# Designing a minibinder for a bacterial transcriptional regulator

The target is a bacterial transcriptional regulator, or possibly one domain of it.

Target sequence: MVKRTPKRRSIIKTVDEEYKLTKPRKGAKLRREVWQSEDGEVVRYNLAYINHRICGRDNGRVLGYDNSHEGHHRHFMGSVEPVLFDSYETIVQRFEDEPAGMWRKEDEQAKSQGYRGHRNR

Starting binder sequence: GEEEIRRYKAEMKRLMEELKALGVEVNFSGVSADDLTEEQLEVVFKTIPNFMRLALELARSARRAAQ

The predicted pose of the binder on its target:
């Protein structure tokens, strides 16, 4: 008698999103991947802001949040640190809020590498 | 519930129009919404606007810097 093993479908990938910026921020993108159980629990996630103009490490990941290894982690400019987890929604809110400061830093770095703002004429 | 999802869908439509106007390429792939439980859909739709708003801010910030 052949033993029948039921197929399990307890966790599926529910989200796979990509936002690719073109002109004038060509090459920057946002990525979101989410895996959920049938009851809606988020069991795995990967949120990433990728911009190779800012970060040459970690495949261009300027900022990321994931839980692919035990616990929850924040990726920033090639470094990785654990983060306290409250909820997936809180992680998403942090990810939405943080790049505004990075965006300002990116613009300031572009200006400081050019010397137009230092000329007195 | 259904009313909250309807509100998220309306916000998504508005944000998508603005993203397209700014030249942001948006790709959704994966499982169809028709194949998700209501509990899964609620989480998905509750958090999509966060990413769309972030993409808009990045695109708008670039426009301001170019002016």
């Amino acid at each position: 008698m052949v033993k029948r093993t039921p197929k399990r479908r307890s966790i599926i990938k529910t989200v796979d999103e990509e936002y690719k910026l073109t002109k004038p921020r060509k090459g920057a993108k946002l990525r979101r991947e989410v895996w959920q159980s049938e009851d809606g629990e988020v069991v795995r996630y990967n949120l990433a802001y990728i911009n190779h103009r800012i970060c040459g490490r970690d495949n261009g990941r300027v900022l990321g949040y994931d839980n692919s290894h035990e616990g929850h982690h924040r990726h920033f400019m090639g470094s990785v640190e654990p983060v306290l987890f409250d909820s997936y929604e809180t992680i998403v809110q942090r990810f939405e809020d943080e790049p505004a400061g990075m965006w300002r830093k990116e613009d300031e770095q572009a200006k400081s590498q050019g010397y137009r703002g230092h000329r007195n004429r | 519930g259904e009313e909250e999802i309807r509100r998220y869908k309306a916000e998504m439509k508005r944000l998508m129009e603005e993203l397209k106007a700014l030249g942001v390429e948006v790709n959704f792939s994966g499982v169809s919404a028709d194949d998700l439980t209501e509990e899964q859909l609620e989480v998905v739709f509750k958090t999509i606007p966060n990413f769309m708003r972030l993409a808009l801010e990045l695109a708008r910030s670039a426009r301001r810097a170019a002016q």

All structures and binding effects described here come from computational prediction, not from measurement.

## The second helix and its neighbors

Problem: How does T47S+L54F+L58F, all in the binder's second helix, compare with the starting design?

Solution: It ranks higher and becomes the working design. Phe54 keeps leucine's contacts with target Leu30, Phe95, Glu96 and Pro99. Phe58 retains target Leu21, Leu30, Tyr49 and Trp103 and adds Pro99. Ser47 gives up some packing but gains a backbone hydrogen bond to target Arg32. The rings plausibly fill this largely nonpolar surface better, though no single replacement can be credited.

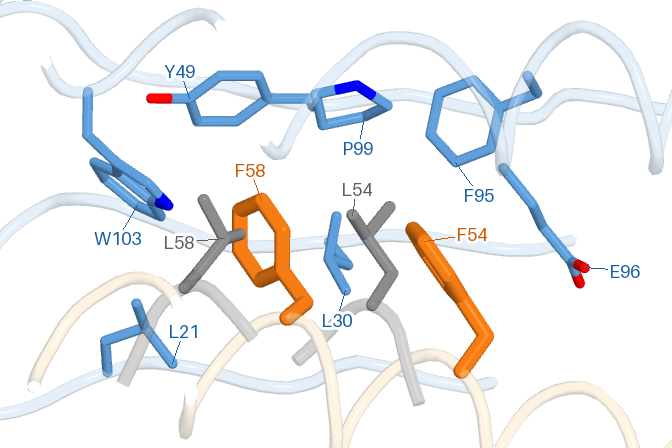
L58F and L54F beside target Leu30, Phe95, Pro99 and Trp103, with old side chains gray, new ones orange and target residues blue. The close-ups each come from a single predicted structure, whose polar contacts are dashed; some don't hold up in repeat predictions, and the text doesn't count them.

Problem: What does L19Y+D35A+A62Y do, changing both helices and a loop?

Solution: It is predicted to weaken binding greatly. The new tyrosine at 19 still meets target Tyr19, and Ala35 loses only a glancing contact. Tyr62 trades target Arg25 and Trp103 for Leu21, Lys23, Pro24 and Ala28, so it may be too bulky for alanine's place.

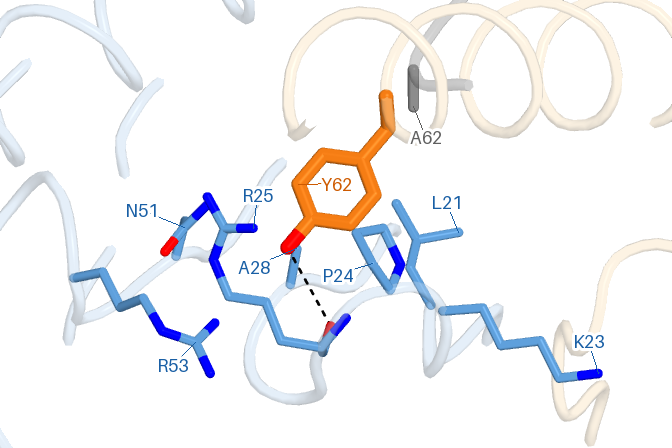
A62Y near target Leu21, Lys23, Pro24, Arg25 and Ala28.

Problem: How does F28L+S29G+F58M+S61D, in the strand and second helix, fare?

Solution: It ranks lower than the working design. Leu28 still packs against target Glu17, but Gly29 keeps only backbone pairing with target Asp16. Met58 misses target Pro99, Asp61 loses serine's hydrogen bond to target Trp103, and binder Ala62 and Ala65 leave that tryptophan. Thinner packing there may contribute.

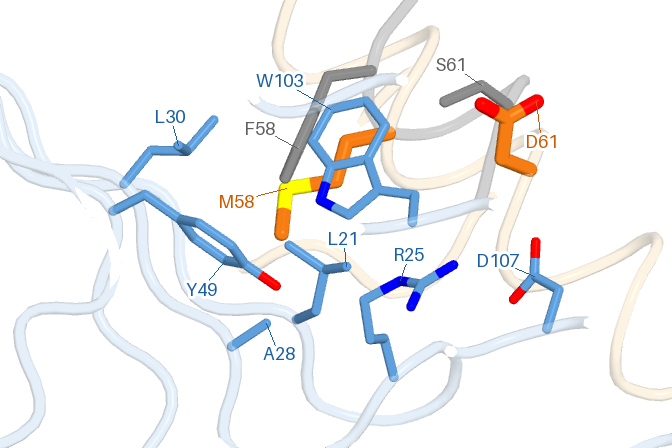
F58M and S61D near target Leu21, Leu30, Tyr49 and Trp103.

Problem: What follows from E25K in the strand with E39S+A62T in the second helix?

Solution: This design is expected to be a much weaker binder. Lys25 keeps its backbone pairing with target Lys20, though both are positively charged, and Ser39 still touches target Asp39. Thr62 exchanges target Trp103 for Pro24, while binder Phe58 loses target Pro99. Like tyrosine, branched threonine may fit poorly at 62.

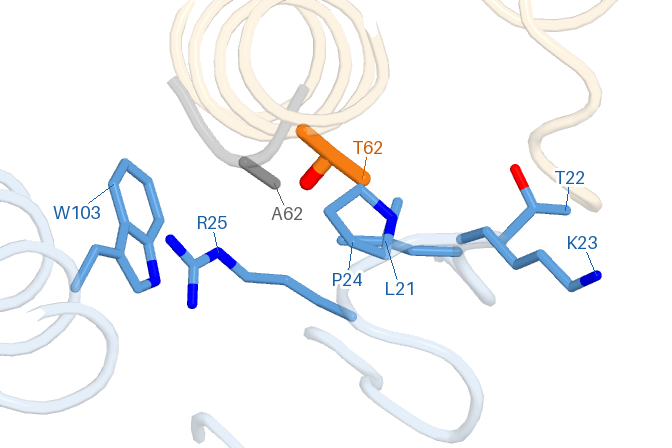
A62T near target Pro24, Arg25 and Trp103.

Problem: Where does E39V+F54Q+F58Y, along the second helix, rank?

Solution: It ranks far lower. Val39 adds target Gly40, but Gln54 keeps only target Glu96, and Tyr58 loses target Leu30, Tyr49 and Pro99 while picking up Arg25. Polar groups probably suit this hydrophobic patch poorly.

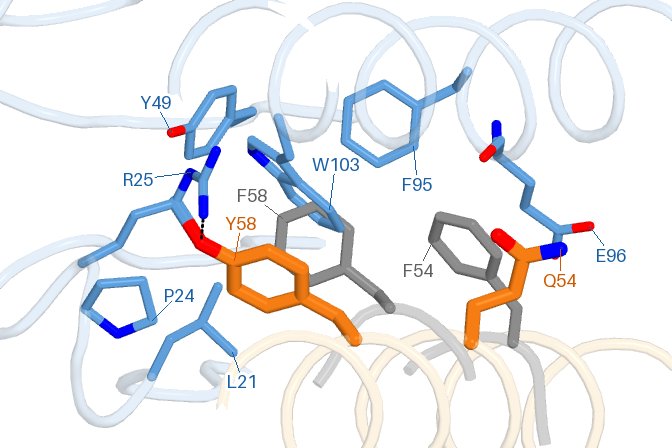
F58Y and F54Q near target Leu21, Tyr49, Phe95, Glu96 and Trp103.

Problem: What happens with L19M+G23I+V31L+I48H, spread over both helices and the loops flanking the strand?

Solution: Binding is predicted to weaken sharply, and no reliable placement emerges, so new contacts cannot be read. In the working design, Gly23 hydrogen bonds through its backbone to target Thr22, and Ile48 packs against target Val15. Isoleucine might strain a turn that glycine accommodates, but that is conjecture.

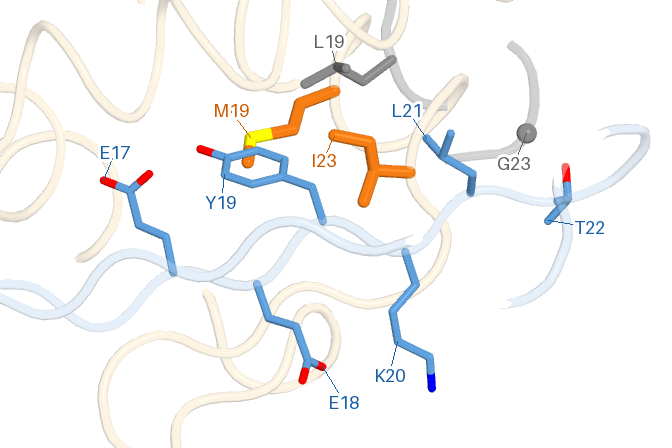
G23I and L19M, laid onto the earlier design's pose, near target Tyr19, Lys20, Leu21 and Thr22.

Problem: How does L22F+E25D+F58L+A65E, in both helices and the strand, compare?

Solution: It ranks far below the working design. Phe22 makes no lasting contact, and Asp25 preserves the backbone pairing. Leu58 gives up target Pro99. Glu65 replaces packing on target Trp103 with a salt bridge to Arg25, but also approaches the like-charged target Asp107. Lost packing and repulsion may outweigh the bridge.

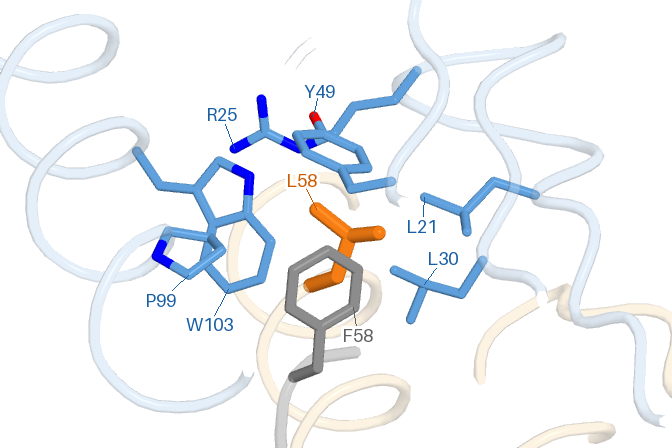
F58L near target Leu21, Leu30, Tyr49, Pro99 and Trp103.

## The paired strand and central packing

Problem: What is the effect of L19I+N27S+Q40N+F51W, in both helices and the strand?

Solution: It is predicted to weaken binding. Ile19 keeps target Tyr19, and Trp51 extends phenylalanine's contacts to target Glu17, Val92 and Glu96. However, Ser27 loses the side-chain hydrogen bond to target Glu18, and the shorter Asn40 lets go of target Gln36, Ser37 and Glu38. A larger ring does not ensure a better design.

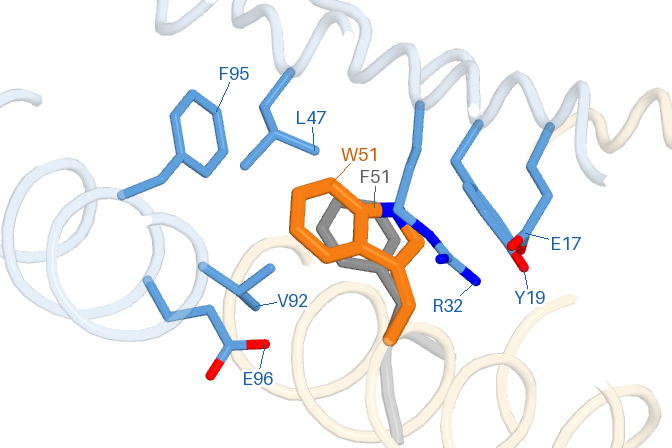
F51W near target Glu17, Tyr19, Arg32, Leu47 and Phe95.

Problem: How does F28I+S29N+A33I+S61D, in the strand, following loop and second helix, fare?

Solution: It is expected to be a stronger binder and becomes the working design. Ile28 keeps target Glu17, and binder Ile48 now reaches it too. Asn29 pairs and packs with target Asp16, though without serine's extra hydrogen bond. Ile33 has no steady partner, and Asp61 only grazes target Ala100 and Trp103. These contacts do not explain the gain, though isoleucine's preference for strands may help. S61D also appears in a lower-ranked design, so its own effect is unresolved.

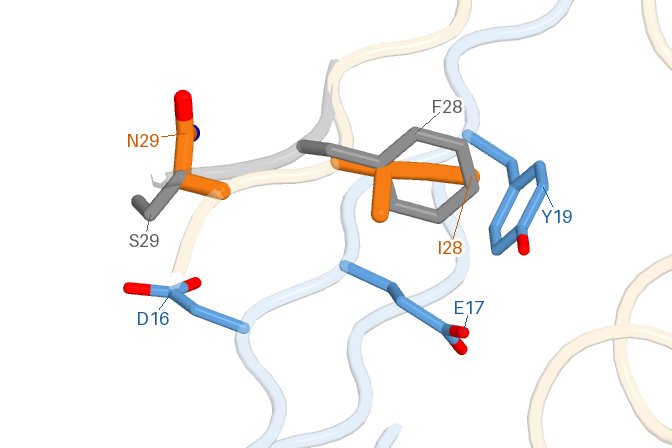
F28I and S29N near target Asp16, Glu17 and Tyr19.

Problem: What does V44S+F54Q+A55M do in the second helix?

Solution: It ranks much lower, and the binder shifts on the target. Ser44, like valine, makes little contact. Met55 reaches beyond target Tyr19 to Leu30 and Trp103, while Gln54 loses target Leu30 and Phe95. Glutamine again seems a poor cover for this patch, and methionine's bulk may push the helix aside.

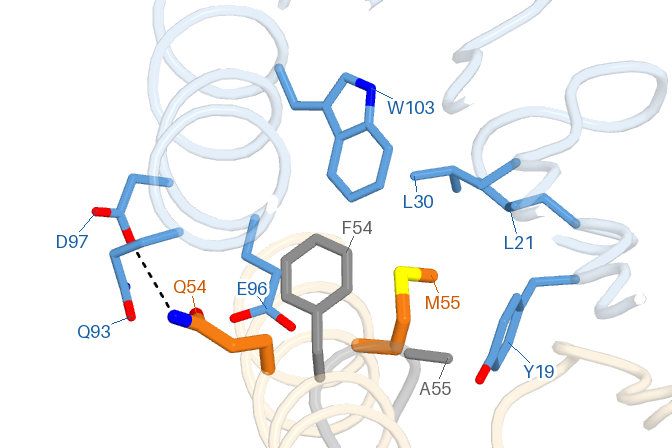
F54Q and A55M near target Tyr19, Leu30, Glu96 and Trp103.

Problem: How does T37G in the loop combine with V44H+F51Y in the second helix?

Solution: The result is expected to be a far weaker binder. Gly37 loses threonine's hydrogen bond and packing with target Glu38, and His44 only brushes target Thr14. Tyr51 keeps target Tyr19 and Arg32 but loses Leu47 and Phe95, suggesting that its hydroxyl is unwelcome among those nonpolar groups.

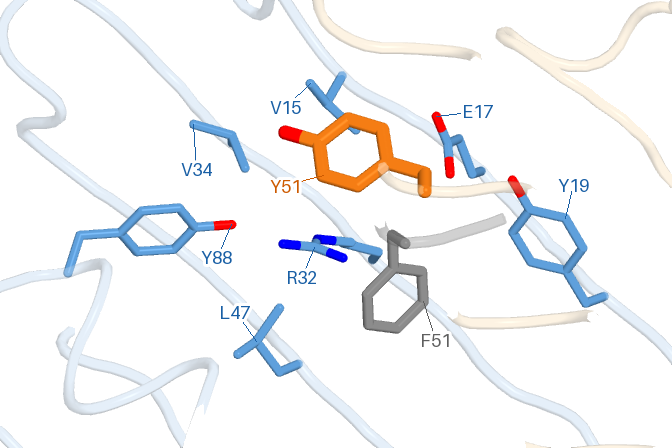
F51Y near target Tyr19, Arg32 and Leu47.

Problem: Where does V26I+I28K in the strand, with A55L in the second helix, rank?

Solution: It ranks far lower. Ile26 keeps target Tyr19, Lys28 forms a salt bridge with target Glu17, and Leu55 adds target Leu30. Meanwhile, binder Asn27 loses its side-chain hydrogen bond to target Glu18, and Ser47 its backbone bond to target Arg32. As with methionine, extra bulk at 55 may disturb the fit.

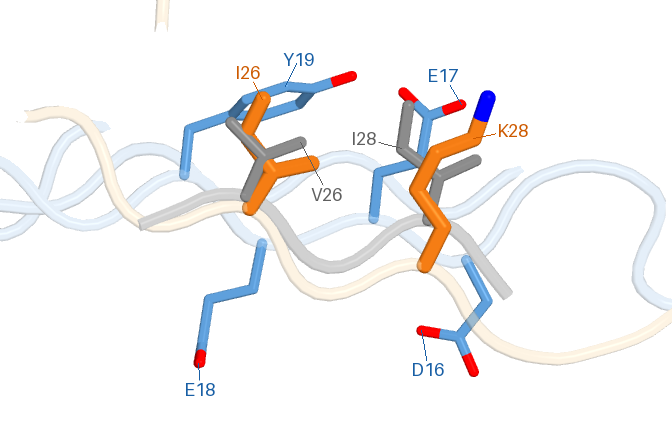
I28K and V26I near target Glu17, Glu18 and Tyr19.

## Loop contacts and the surrounding interface

Problem: What comes of N29G+T37S+S47T+F54Y, in the strand, loop and second helix?

Solution: Binding is predicted to weaken. Gly29 stops packing on target Asp16, Ser37 releases target Glu38, and Tyr54 loses target Phe95. Thr47 no longer bonds to target Arg32, although threonine does so in the starting design, so that loss probably depends on its surroundings.

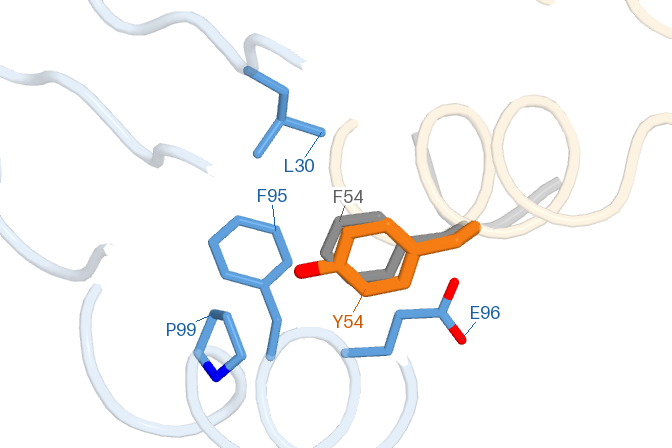
F54Y near target Leu30, Phe95, Glu96 and Pro99.

Problem: How does G30N in the loop fare with Q40K+D61I in the second helix?

Solution: This design ranks far lower. Asn30 gains a hydrogen bond to the backbone of target Asp16, and Ile61 just grazes target Trp103. Lys40 bonds to the backbone of target Glu38 but drops Gln36 and Ser37, and binder Thr37 loses that same glutamate. Lysine may be displacing a useful arrangement.

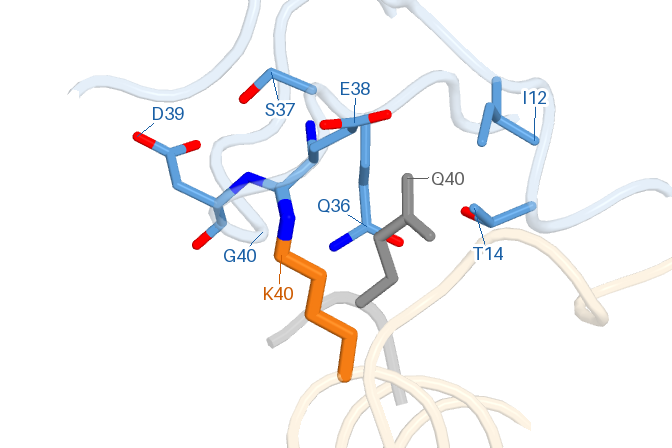
Q40K near target Gln36, Ser37 and Glu38.

Problem: What is the effect of E25S in the strand with I48L+F54L in the second helix?

Solution: It is predicted to weaken binding substantially. Ser25 keeps its backbone pairing but loses target Thr22. Leu48 gives up firm packing on target Val15 and Glu17, and Leu54 swaps target Glu96 for Pro99. Since leucine still covers the hydrophobic patch, the losses along the target's strand may matter too.

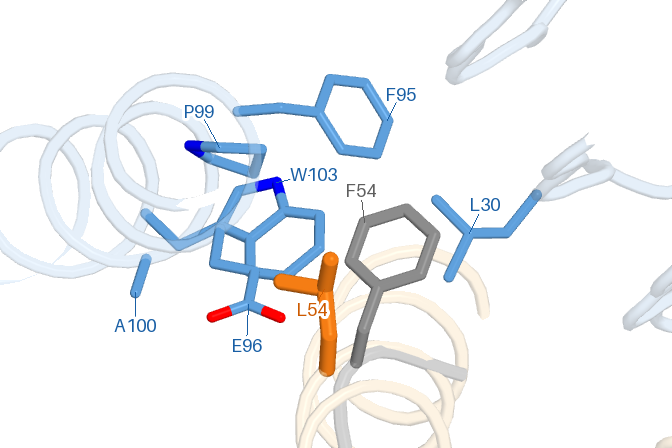
F54L near target Leu30, Phe95, Glu96 and Pro99, with the old binder laid onto the new pose.

Problem: How does E2R in the first helix, with Q40S+V44T+R63Q in the second, compare?

Solution: It is expected to be a weaker binder. Position 2 stays away from the target, and Gln63 keeps target Pro24. Ser40 bonds to the backbone of target Asp39 and Gly40, and Thr44 to target Gln36. Glutamine's contacts with target Gln36, Ser37 and Glu38 vanish, however, and the new bonds apparently do not compensate.

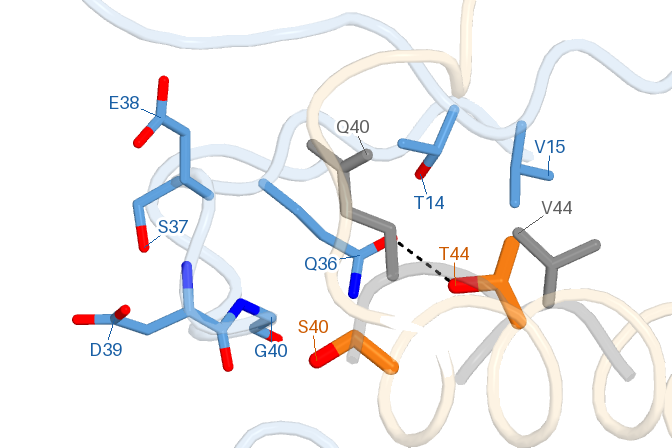
Q40S and V44T near target Gln36, Glu38, Asp39 and Gly40.

Problem: What follows from N27S+I28L in the strand and Q40D+V43A in the second helix?

Solution: The design ranks much lower. Leu28 keeps target Glu17, but Ser27 loses the side-chain bond to target Glu18. Asp40 has no lasting contact, Ala43 scarcely reaches target Gln36, and binder Thr37 and Glu39 also detach. A short acidic side chain probably suits the target's Glu38–Asp39 loop poorly.

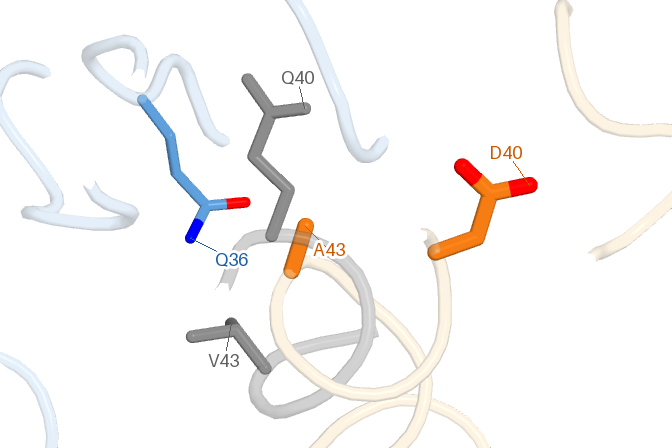
Q40D and V43A near target Gln36, with the old binder laid onto the new pose.

Problem: What happens with L22Y+V24F+N29Y+F54H, in both helices and the strand?

Solution: Binding is predicted to weaken greatly, and the binder's position is too uncertain to assign contacts. Larger rings might crowd the strand, where Val24 meets target Tyr19 and Asn29 meets target Asp16 in the working design. Histidine also makes position 54 more polar. The cause remains open.

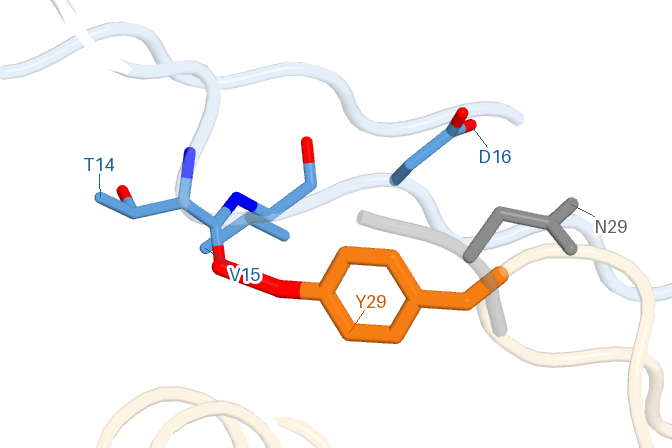
N29Y near target Thr14, Val15 and Asp16.

Problem: Where does N27K in the strand, with S47D+M52W in the second helix, rank?

Solution: It ranks lower. Lys27 keeps backbone pairing with target Glu18 but loses the side-chain bond, and Asp47 loses serine's bonds to target Arg32. Trp52 only brushes target Tyr19, which methionine packs against. Opposite charges yield no salt bridge at either 27 or 47, suggesting that geometry matters more there.

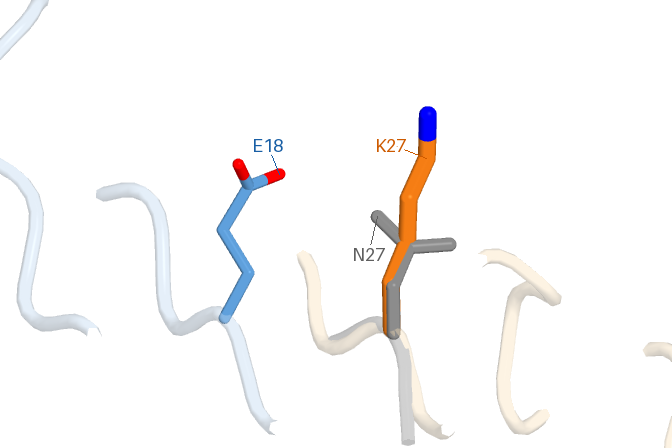
N27K near target Glu18.

## What the target wants from a binder

The best design overall carries T47S+L54F+L58F and F28I+S29N+A33I+S61D. It ranks far higher than the starting design, and its interface is predicted with confidence.

Final binder sequence: GEEEIRRYKAEMKRLMEELKALGVEVNINGVSIDDLTEEQLEVVFKSIPNFMRFALEFARDARRAAQ

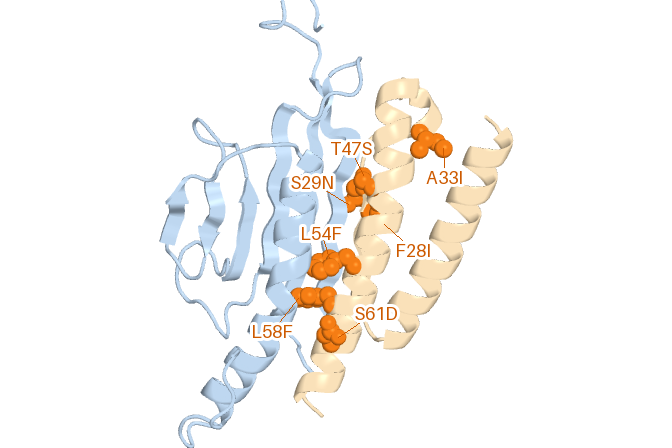
The whole final complex, with the target pale blue, the binder pale orange and side chains that differ from the start as orange spheres.

Because replacements always come in groups, preferences at single positions are inferences. The predictions favor a binder strand whose residues 25, 27 and 29 pair through the backbone with target Lys20, Glu18 and Asp16. They favor asparagine at 27 and 29 and branched nonpolar side chains at 24, 26 and 28.

On the second helix, they favor phenylalanine at 51, 54 and 58, covering target Tyr19, Leu21, Leu30, Leu47, Tyr49, Phe95, Pro99 and Trp103. Small alanines at 55, 62 and 65 and isoleucine at 48 complete the packing. The favored polar contacts are neutral: Ser47 with target Arg32, and Thr37 and Gln40 with the target's stretch from Gln36 to Glu38.

The predictions disfavor designs with polar groups at the three phenylalanine positions, added bulk at 55 or 62, or a shorter or charged residue at 40. A new salt bridge or hydrogen bond is not expected to help reliably when existing contacts are lost along with it.